# Designing a nanobody against RfaH

The target is the transcription antitermination protein RfaH from Bacteroidota.

Target sequence: MNFIIGWYILYVKSRCEKKVYESLKDISLESFLPQTKTIKQWSDRKKIIVKPLFPSYVFVNVNSSLEFHKALSVNGACTYIRFGKEYARVTEKEINQLKLLIGDKNISDIETHAELPKIGEVKKITYGPLNGLDCEIIKADNHNKIIVRIDSLQQNIMATIPSYILSKTSII

Starting nanobody, numbered sequentially along the chain: EVQLQASGGGLVQAGGSLRLSCAASRSISSAIAVGWYRQAPGKQRELVASIFSNGNLDYPDSVKGRFAISRDNAENTVYLQMNSLKPEDTAVYYCNTKYPPFREFWGQGTQVTVSS

Co-folded model of the target and the binder:
């Protein structure tokens, strides 16, 4: 039986995402926990809240069936995500798209949507810190938004970017 | 689009038992998690029991050893056996199913009242 290597989705107990992520690193499994920052207003100050982009999901790059089962032994790990009968896998490109999105300090208001109609043509950003990102662009009078589609997760990510990021794109 | 019908609640004396049932309108075999939550007046909804697609279970310490979740995929039904009930277990109990990606469905709830 041939094991398919690649990125899998580990479903974890609520609020255990970071703990599981750190435990996976401790057992030398490559993992990825995409997080976002949200500013909360307190009565006398602002507070930065860091949350998982995909609650209860931790991505694990699995290179063998041993690693696949080893990841489940981590405290807080519950099961692997399946779509239908097959374990869900995420492509390397999709992981890199996510890393570009969440690694850039200039992107704000990141949120996920399970259902978003196609807005326009997909364009590739060709310059700057988001070079290589494939997205749809929503240009409105008072804001610039992008949509990144992660088909393997059946999720769409909407975010706000500075206008100078959009200065160089190409049609895909 | 998944309807959940919870039943089996009622009034019971402390130390007693109840069995809750939750019938689902479609298959639970593809759910990543099925479970029971409860909400007492003035409190936030809290997890009571969860069973994941691989059979792993999750119980908070407050009910561990007293409550048991099970499911019957053929009948699309989730059960919660509650033993050694205490007055602090008084709450509305809700069943819940979770399907990837991030779909979640709730039942209407069933009242459990435990008298001292």
């Amino acid at each position: 039986m041939n094991f398919i290597i690649g990125w899998y989705i580990l479903y974890v107990k609520s609020r255990c995402e970071k703990k599981v992520y750190e435990s996976l690193k401790d057992i030398s499994l490559e993992s990825f926990l995409p997080q976002t920052k949200t500013i909360k207003q307190w009565s006398d100050r602002k507070k930065i809240i860091v949350k998982p982009l995909f609650p209860s999901y931790v991505f694990v790059n699995v290179n063998s069936s041993l690693e696949f089962h080893k990841a489940l032994s981590v405290n807080g790990a519950c099961t692997y995500i399946r779509f239908g009968k097959e374990y869900a896998r995420v492509t390397e490109k999709e992981i890199n798209q996510l890393k570009l999105l969440i690694g850039d300090k200039n992107i704000s208001d990141i949120e996920t949507h399970a259902e978003l109609p196609k807005i326009g043509e997909v364009k590739k950003i060709t310059y700057g810190p988001l070079n290589g990102l494939d997205c749809e662009i929503i240009k409105a009078d008072n804001h610039n938004k992008i949509i990144v589609r992660i088909d393997s997760l059946q999720q769409n990510i909407m975010a706000t970017i500075p206008s100078y990021i959009l200065s160089k794109t190409s049609i895909i | 689009e998944v309807q959940l019908q919870a039943s089996g609640g009622g009034l019971v004396q402390a130390g007693g038992s109840l069995r809750l049932s939750c019938a689902a309108s479609r298959s639970i075999s593809s759910a990543i998690a099925v479970g029971w939550y409860r909400q007492a007046p003035g409190k936030q909804r809290e997890l009571v029991a969860s069973i994941f697609s691989n059979g792993n279970l999750d119980y908070p310490d407050s009910v561990k050893g007293r409550f048991a979740i099970s499911r019957d995929n053929a009948e699309n039904t989730v059960y919660l056996q509650m033993n050694s009930l205490k007055p602090e277990d008084t709450a509305v109990y809700y069943c819940n199913t979770k399907y990837p990606p991030f779909r979640e469905f709730w039942g209407q709830g069933t009242q459990v009242t435990v008298s001292s």

All structures and binding outcomes here are computational estimates, and none has been measured.

## Candidate 1

Q: What happens when the nanobody takes D58Y in CDR2, with P101Q and F102W in CDR3?

A: It is expected to be a weaker binder, and no reliable pose emerges. Originally, D58 forms a salt bridge with target K13, P101 rests on target F83 and Q154, and F102 meets target F54, Y57 and Q155. Losing the charge or crowding CDR3 could be responsible. The starting sequence remains the working design.

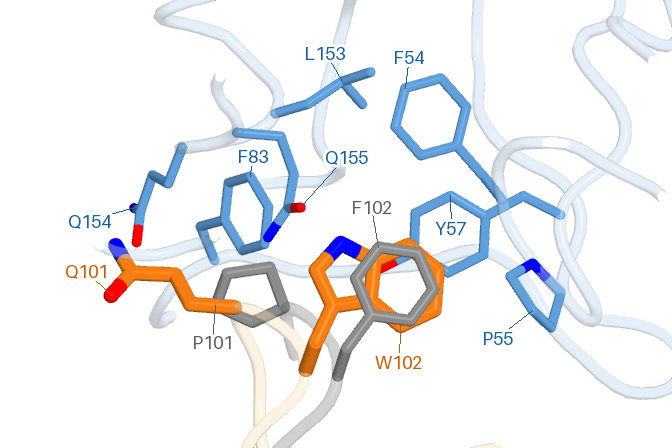
F102W and P101Q overlaid on the earlier pose near target F54, Y57 and F83, with old side chains gray, new ones orange and target residues blue. Only one of the repeated predictions is pictured each time, with dashes for its possible hydrogen bonds; the discussion ignores those that don't recur across predictions.

## Candidate 2

Q: How do I32V, F52D and K98I, one in each CDR, fare together?

A: They bring a predicted loss and an uncertain pose. Binder I32 and F52 both lie against target Y11, which K98 only grazes. Trading an aromatic ring for a charge there may be costly, though the three effects cannot be separated.

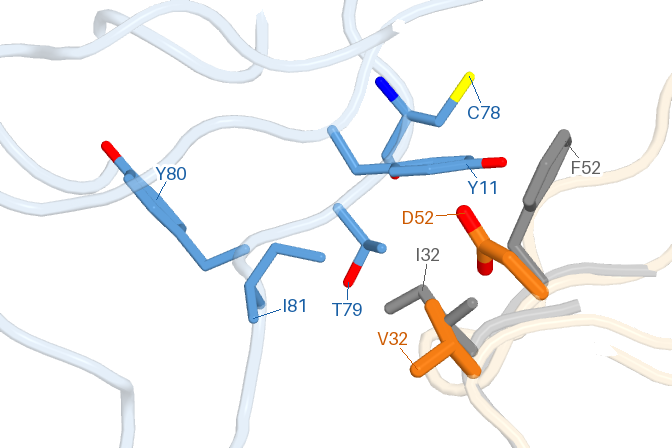
I32V and F52D overlaid on the earlier pose near target Y11, C78 and T79.

## Candidate 3

Q: What does I32Q do alone?

A: The modelled interface deteriorates, leaving no dependable pose. Binder I32 sits against target Y11, T79 and I81, a largely nonpolar patch that probably suits glutamine's amide poorly.

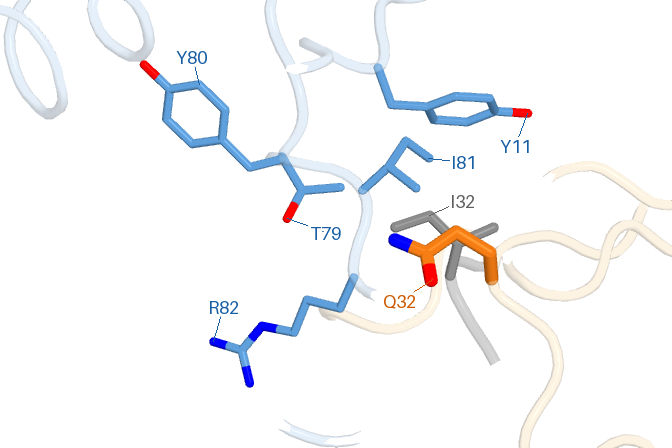
I32Q beside target Y11, T79 and I81.

## Candidate 4

Q: What about I32L and V34A in CDR1, combined with P101G?

A: This is a better predicted binder and becomes the working design. Binder L32 keeps target Y11 and I81 but leaves T79, while position 34 has no lasting contact before or after. G101 exchanges proline's packing for backbone hydrogen bonds to target Y57 and Q155. Glycine's flexibility and free backbone NH may help, but no mutation can be credited individually.

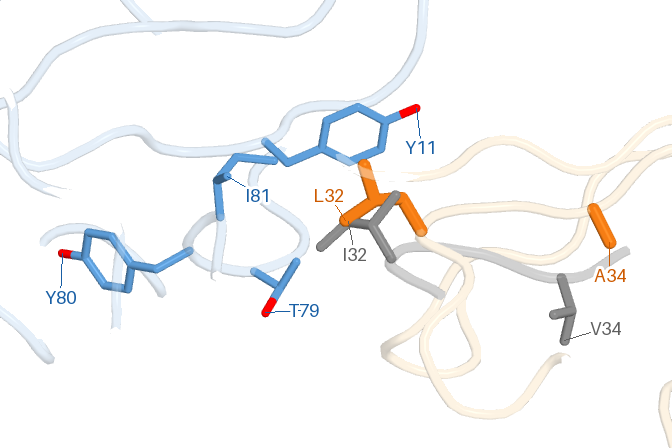
I32L and V34A with target Y11, T79 and I81.

## Candidate 5

Q: How does the working design respond to L32W, N54Y and G101Q?

A: It is expected to be a much weaker binder, and its placement becomes uncertain. All three enlarge interface residues, including N54 in CDR2, which lies against target C78. Crowding is a plausible cause.

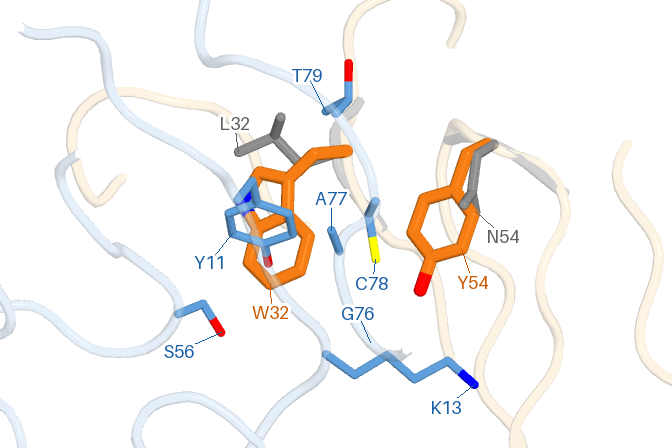
N54Y and L32W overlaid on the earlier pose near target Y11, C78 and T79.

## Candidate 6

Q: What follows from N56D in CDR2, together with K98W and G101I?

A: The predicted loss is large, with no trustworthy pose. Binder N56 touches target K13, and K98 brushes target Y11 and S14. An acid near K13 looks reasonable, but any benefit may be outweighed by bulk at 98 or a branched residue restricting the backbone at 101.

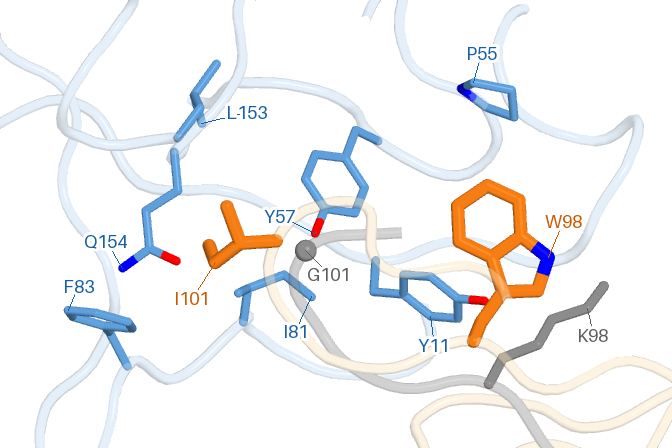
G101I and K98W near target Y11, Y57 and F83.

## Candidate 7

Q: What is the effect of adding one hydroxyl through F52Y?

A: The modelled interface improves greatly, and Y52 joins the working design. The ring still contacts target Y11, K13 and C78, and the residue gains a hydrogen bond to the backbone of target S14. The hydroxyl appears to add a polar anchor without sacrificing packing.

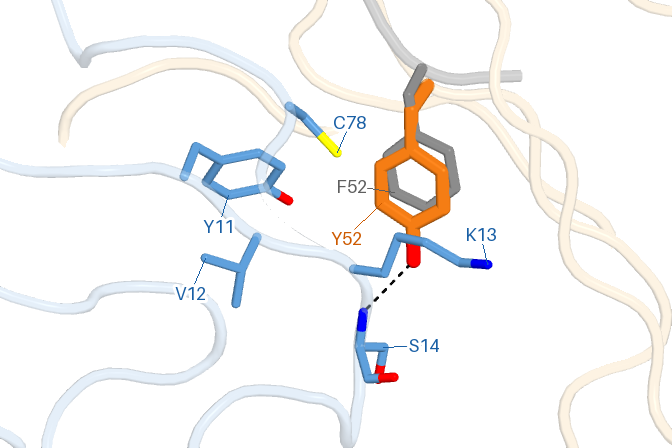
F52Y beside target Y11, K13, S14 and C78.

## Candidate 8

Q: How does F102L fare?

A: It gives a predicted gain and is carried forward. Leucine touches the same target residues as phenylalanine: F54, P55, Y57 and Q155. The contacts therefore do not explain the gain, although a smaller hydrophobic side chain may fit more comfortably.

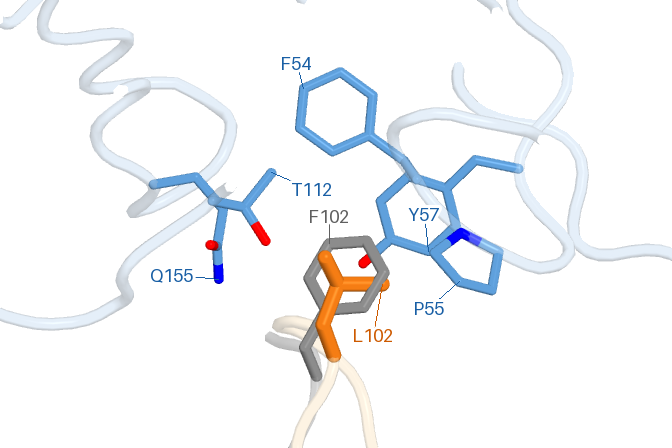
F102L beside target F54, P55, Y57 and Q155.

## Candidate 9

Q: What happens with K98F alone?

A: The result is a far poorer predicted binder without a reliable pose. Binder K98 only skims target Y11, so direct contact explains little. The lysine may support the shape of CDR3, or the ring may not fit.

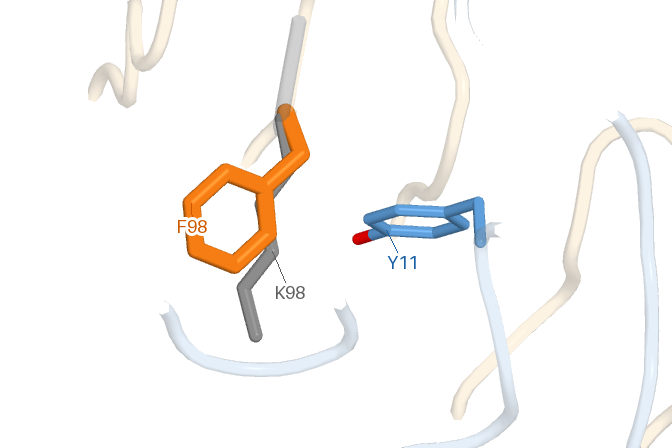
K98F overlaid on the earlier pose near target Y11.

## Candidate 10

Q: What do L32V, N54F and G101F do together?

A: The modelled interface deteriorates sharply. Binder V32 keeps target Y11 and I81, while position 54 moves from target C78 to T79. F101 retains the backbone hydrogen bonds and adds packing on target F83, L153 and Q154, and binder P100 reaches target I81. However, binder D58 loses its salt bridge, which in the working design is with target R15. Extra packing evidently need not mean a better prediction.

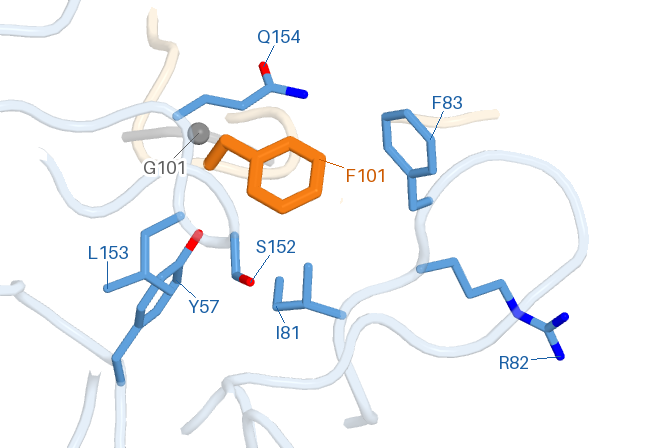
G101F near target Y57, F83, L153 and Q154.

## Candidate 11

Q: How about L32G, N54Q and L102A?

A: A large predicted loss follows, and the pose is unresolved. Shrinking both leucines probably strips away hydrophobic contact with target Y11 and I81 at one site, and target F54, P55 and Y57 at the other. The share due to N54Q is unknown.

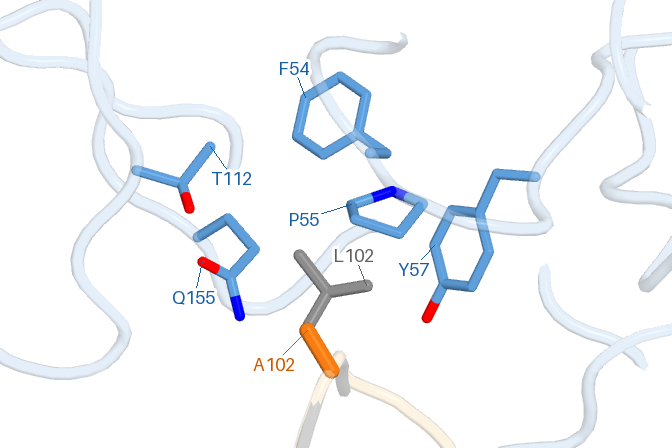
L102A overlaid on the earlier pose near target F54, P55 and Y57.

## Candidate 12

Q: What does reversing a charge with D58K do?

A: The nanobody is expected to be a much weaker binder, with no dependable placement. Binder D58 touches target K13 and pairs with target R15. Lysine cannot make that salt bridge and is probably repelled by both.

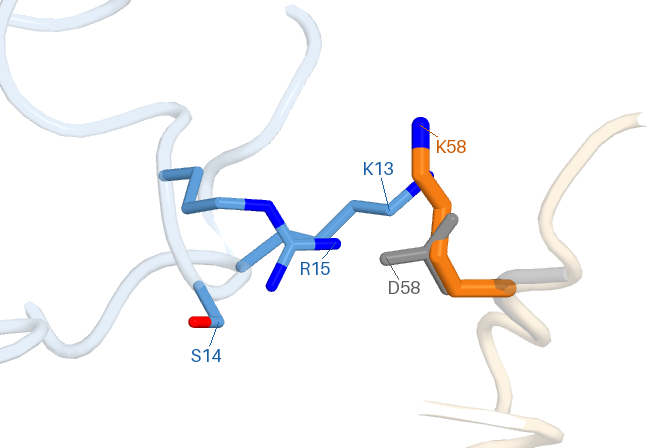
D58K overlaid on the earlier pose near target K13 and R15.

## Candidate 13

Q: Where do L32W, Y52R and G101L lead?

A: They yield a far poorer predicted binder whose pose is uncertain. Y52R removes the tyrosine that bonds to target S14 and introduces a positive charge near target K13. Added bulk at binder positions 32 and 101 may also contribute.

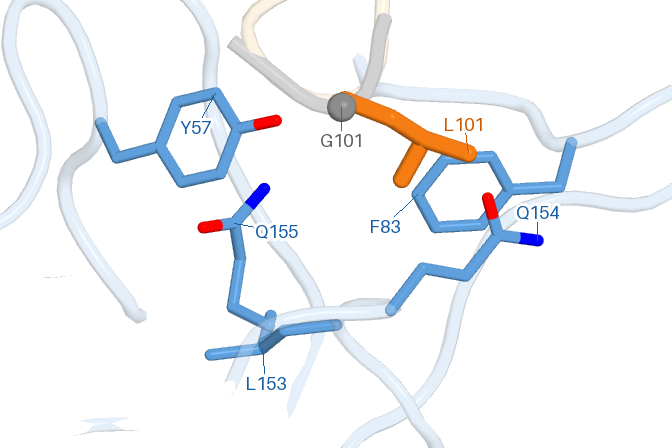
G101L overlaid on the earlier pose near target Y57, F83 and Q155.

## Candidate 14

Q: What is the outcome of L32F alone?

A: The predicted loss is large. F32 still meets target Y11 and I81, but the nanobody shifts. Binder N54 trades its packing on target C78 for hydrogen bonds to that residue's backbone and to target T79. Binder Y52 gains target T79 but loses K13 and the S14 hydrogen bond. The larger ring seems to push CDR2 off its anchor.

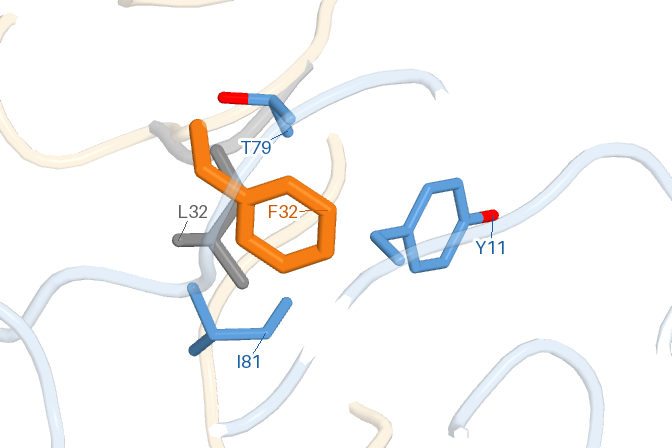
L32F near target Y11, T79 and I81, with the old binder overlaid on the new pose.

## Candidate 15

Q: What happens on reverting with Y52F?

A: It is a poorer predicted binder. Packing on target Y11, K13 and C78 survives, but the hydrogen bond to target S14 disappears. This mirrors candidate 7 and again points to the hydroxyl.

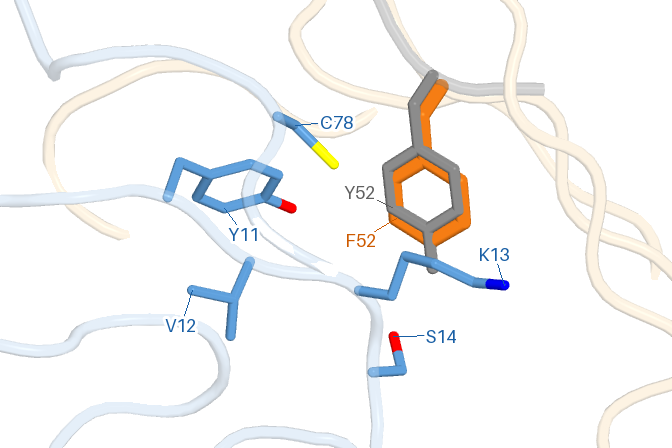
Y52F beside target Y11, K13, S14 and C78.

## Candidate 16

Q: How do Y52E, N54R and L102F fare?

A: The modelled interface deteriorates severely, and no reliable pose remains. Binder F102 was compatible with a pose in candidate 7, so suspicion falls mainly on CDR2. There, charged residues replace both the tyrosine ring and the small amide that lie against target C78.

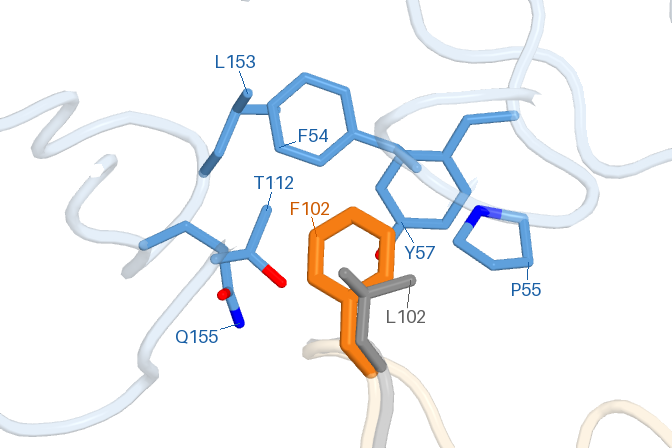
L102F overlaid on the earlier pose near target F54, P55 and Y57.

## Candidate 17

Q: What comes of L57F in CDR2, with G101R and L102G?

A: A much weaker binder is expected, with its placement unresolved. Binder L57 makes only marginal contact with target K13. Removing the side chain at 102 and adding a long, charged one at 101 may unseat CDR3 from target Y57 and Q155, though neither change is isolated.

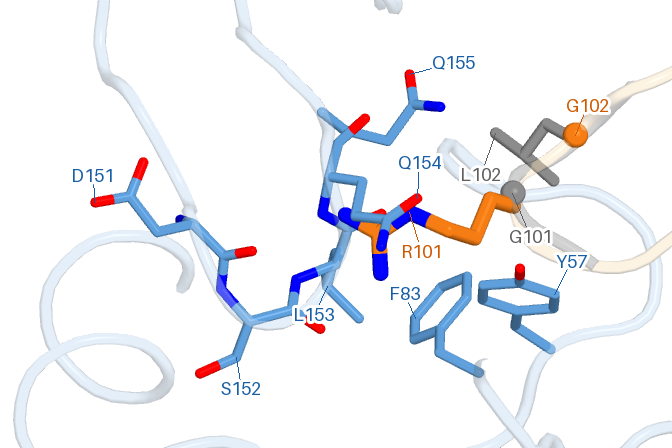
G101R and L102G overlaid on the earlier pose near target Y57, F83 and Q155.

## Candidate 18

Q: What does N54T do?

A: It causes a large predicted loss. T54 still touches target C78, but binder D58 no longer packs against target K13. That small change hardly explains the result, though branched threonine may disturb the CDR2 turn.

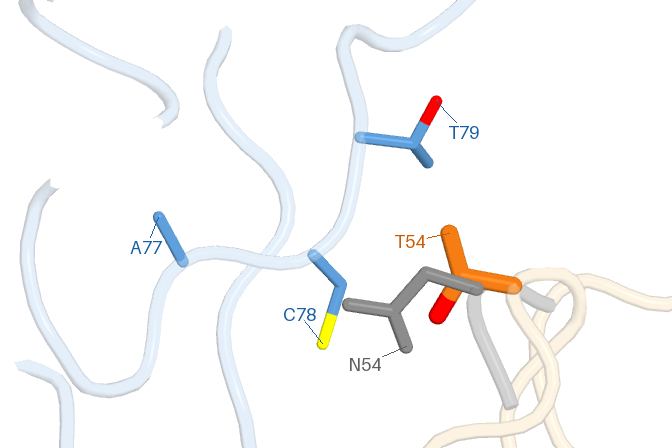
N54T beside target A77, C78 and T79.

## What the predictions favor

The best design is candidate 8, carrying I32L, V34A, F52Y, P101G and F102L. It is a far better predicted binder than the start, with a confidently modelled interface.

Final sequence: EVQLQASGGGLVQAGGSLRLSCAASRSISSALAAGWYRQAPGKQRELVASIYSNGNLDYPDSVKGRFAISRDNAENTVYLQMNSLKPEDTAVYYCNTKYPGLREFWGQGTQVTVSS

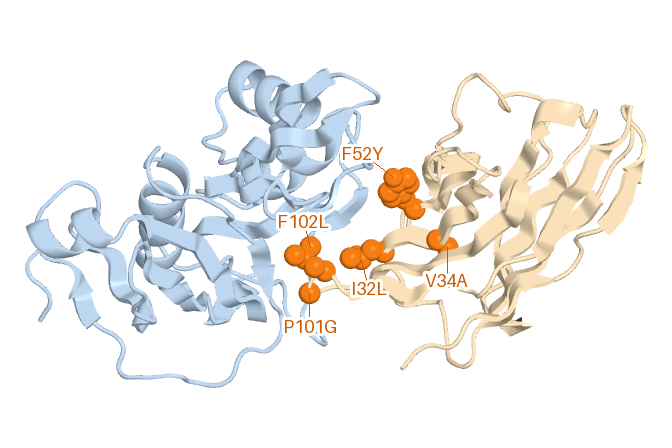
The final complex, with the target pale blue, the binder pale orange and side chains that differ from the start as orange spheres.

In CDR1, the predictions favor a medium aliphatic residue, L32, against target Y11 and I81. In CDR2, they favor Y52, whose ring packs on target Y11, K13 and C78 while its hydroxyl reaches the target S14 backbone. They also favor keeping N54 beside target C78 and acidic D58 beside target K13 and R15.

In CDR3, leucine is preferred to phenylalanine at 102, against target F54, P55, Y57 and Q155. Binder G101 bonds through its backbone to target Y57 and Q155, though glycine's benefit is never tested alone. Binder P100 on target F83 and framework Q44 on target W42 complete the interface.

The single mutations argue against glutamine or phenylalanine at binder position 32, losing the hydroxyl at 52, threonine at 54, a positive charge at 58 and phenylalanine at 98. Less certainly, the combinations discourage charges at 52, large side chains at 101 and very small ones at 102.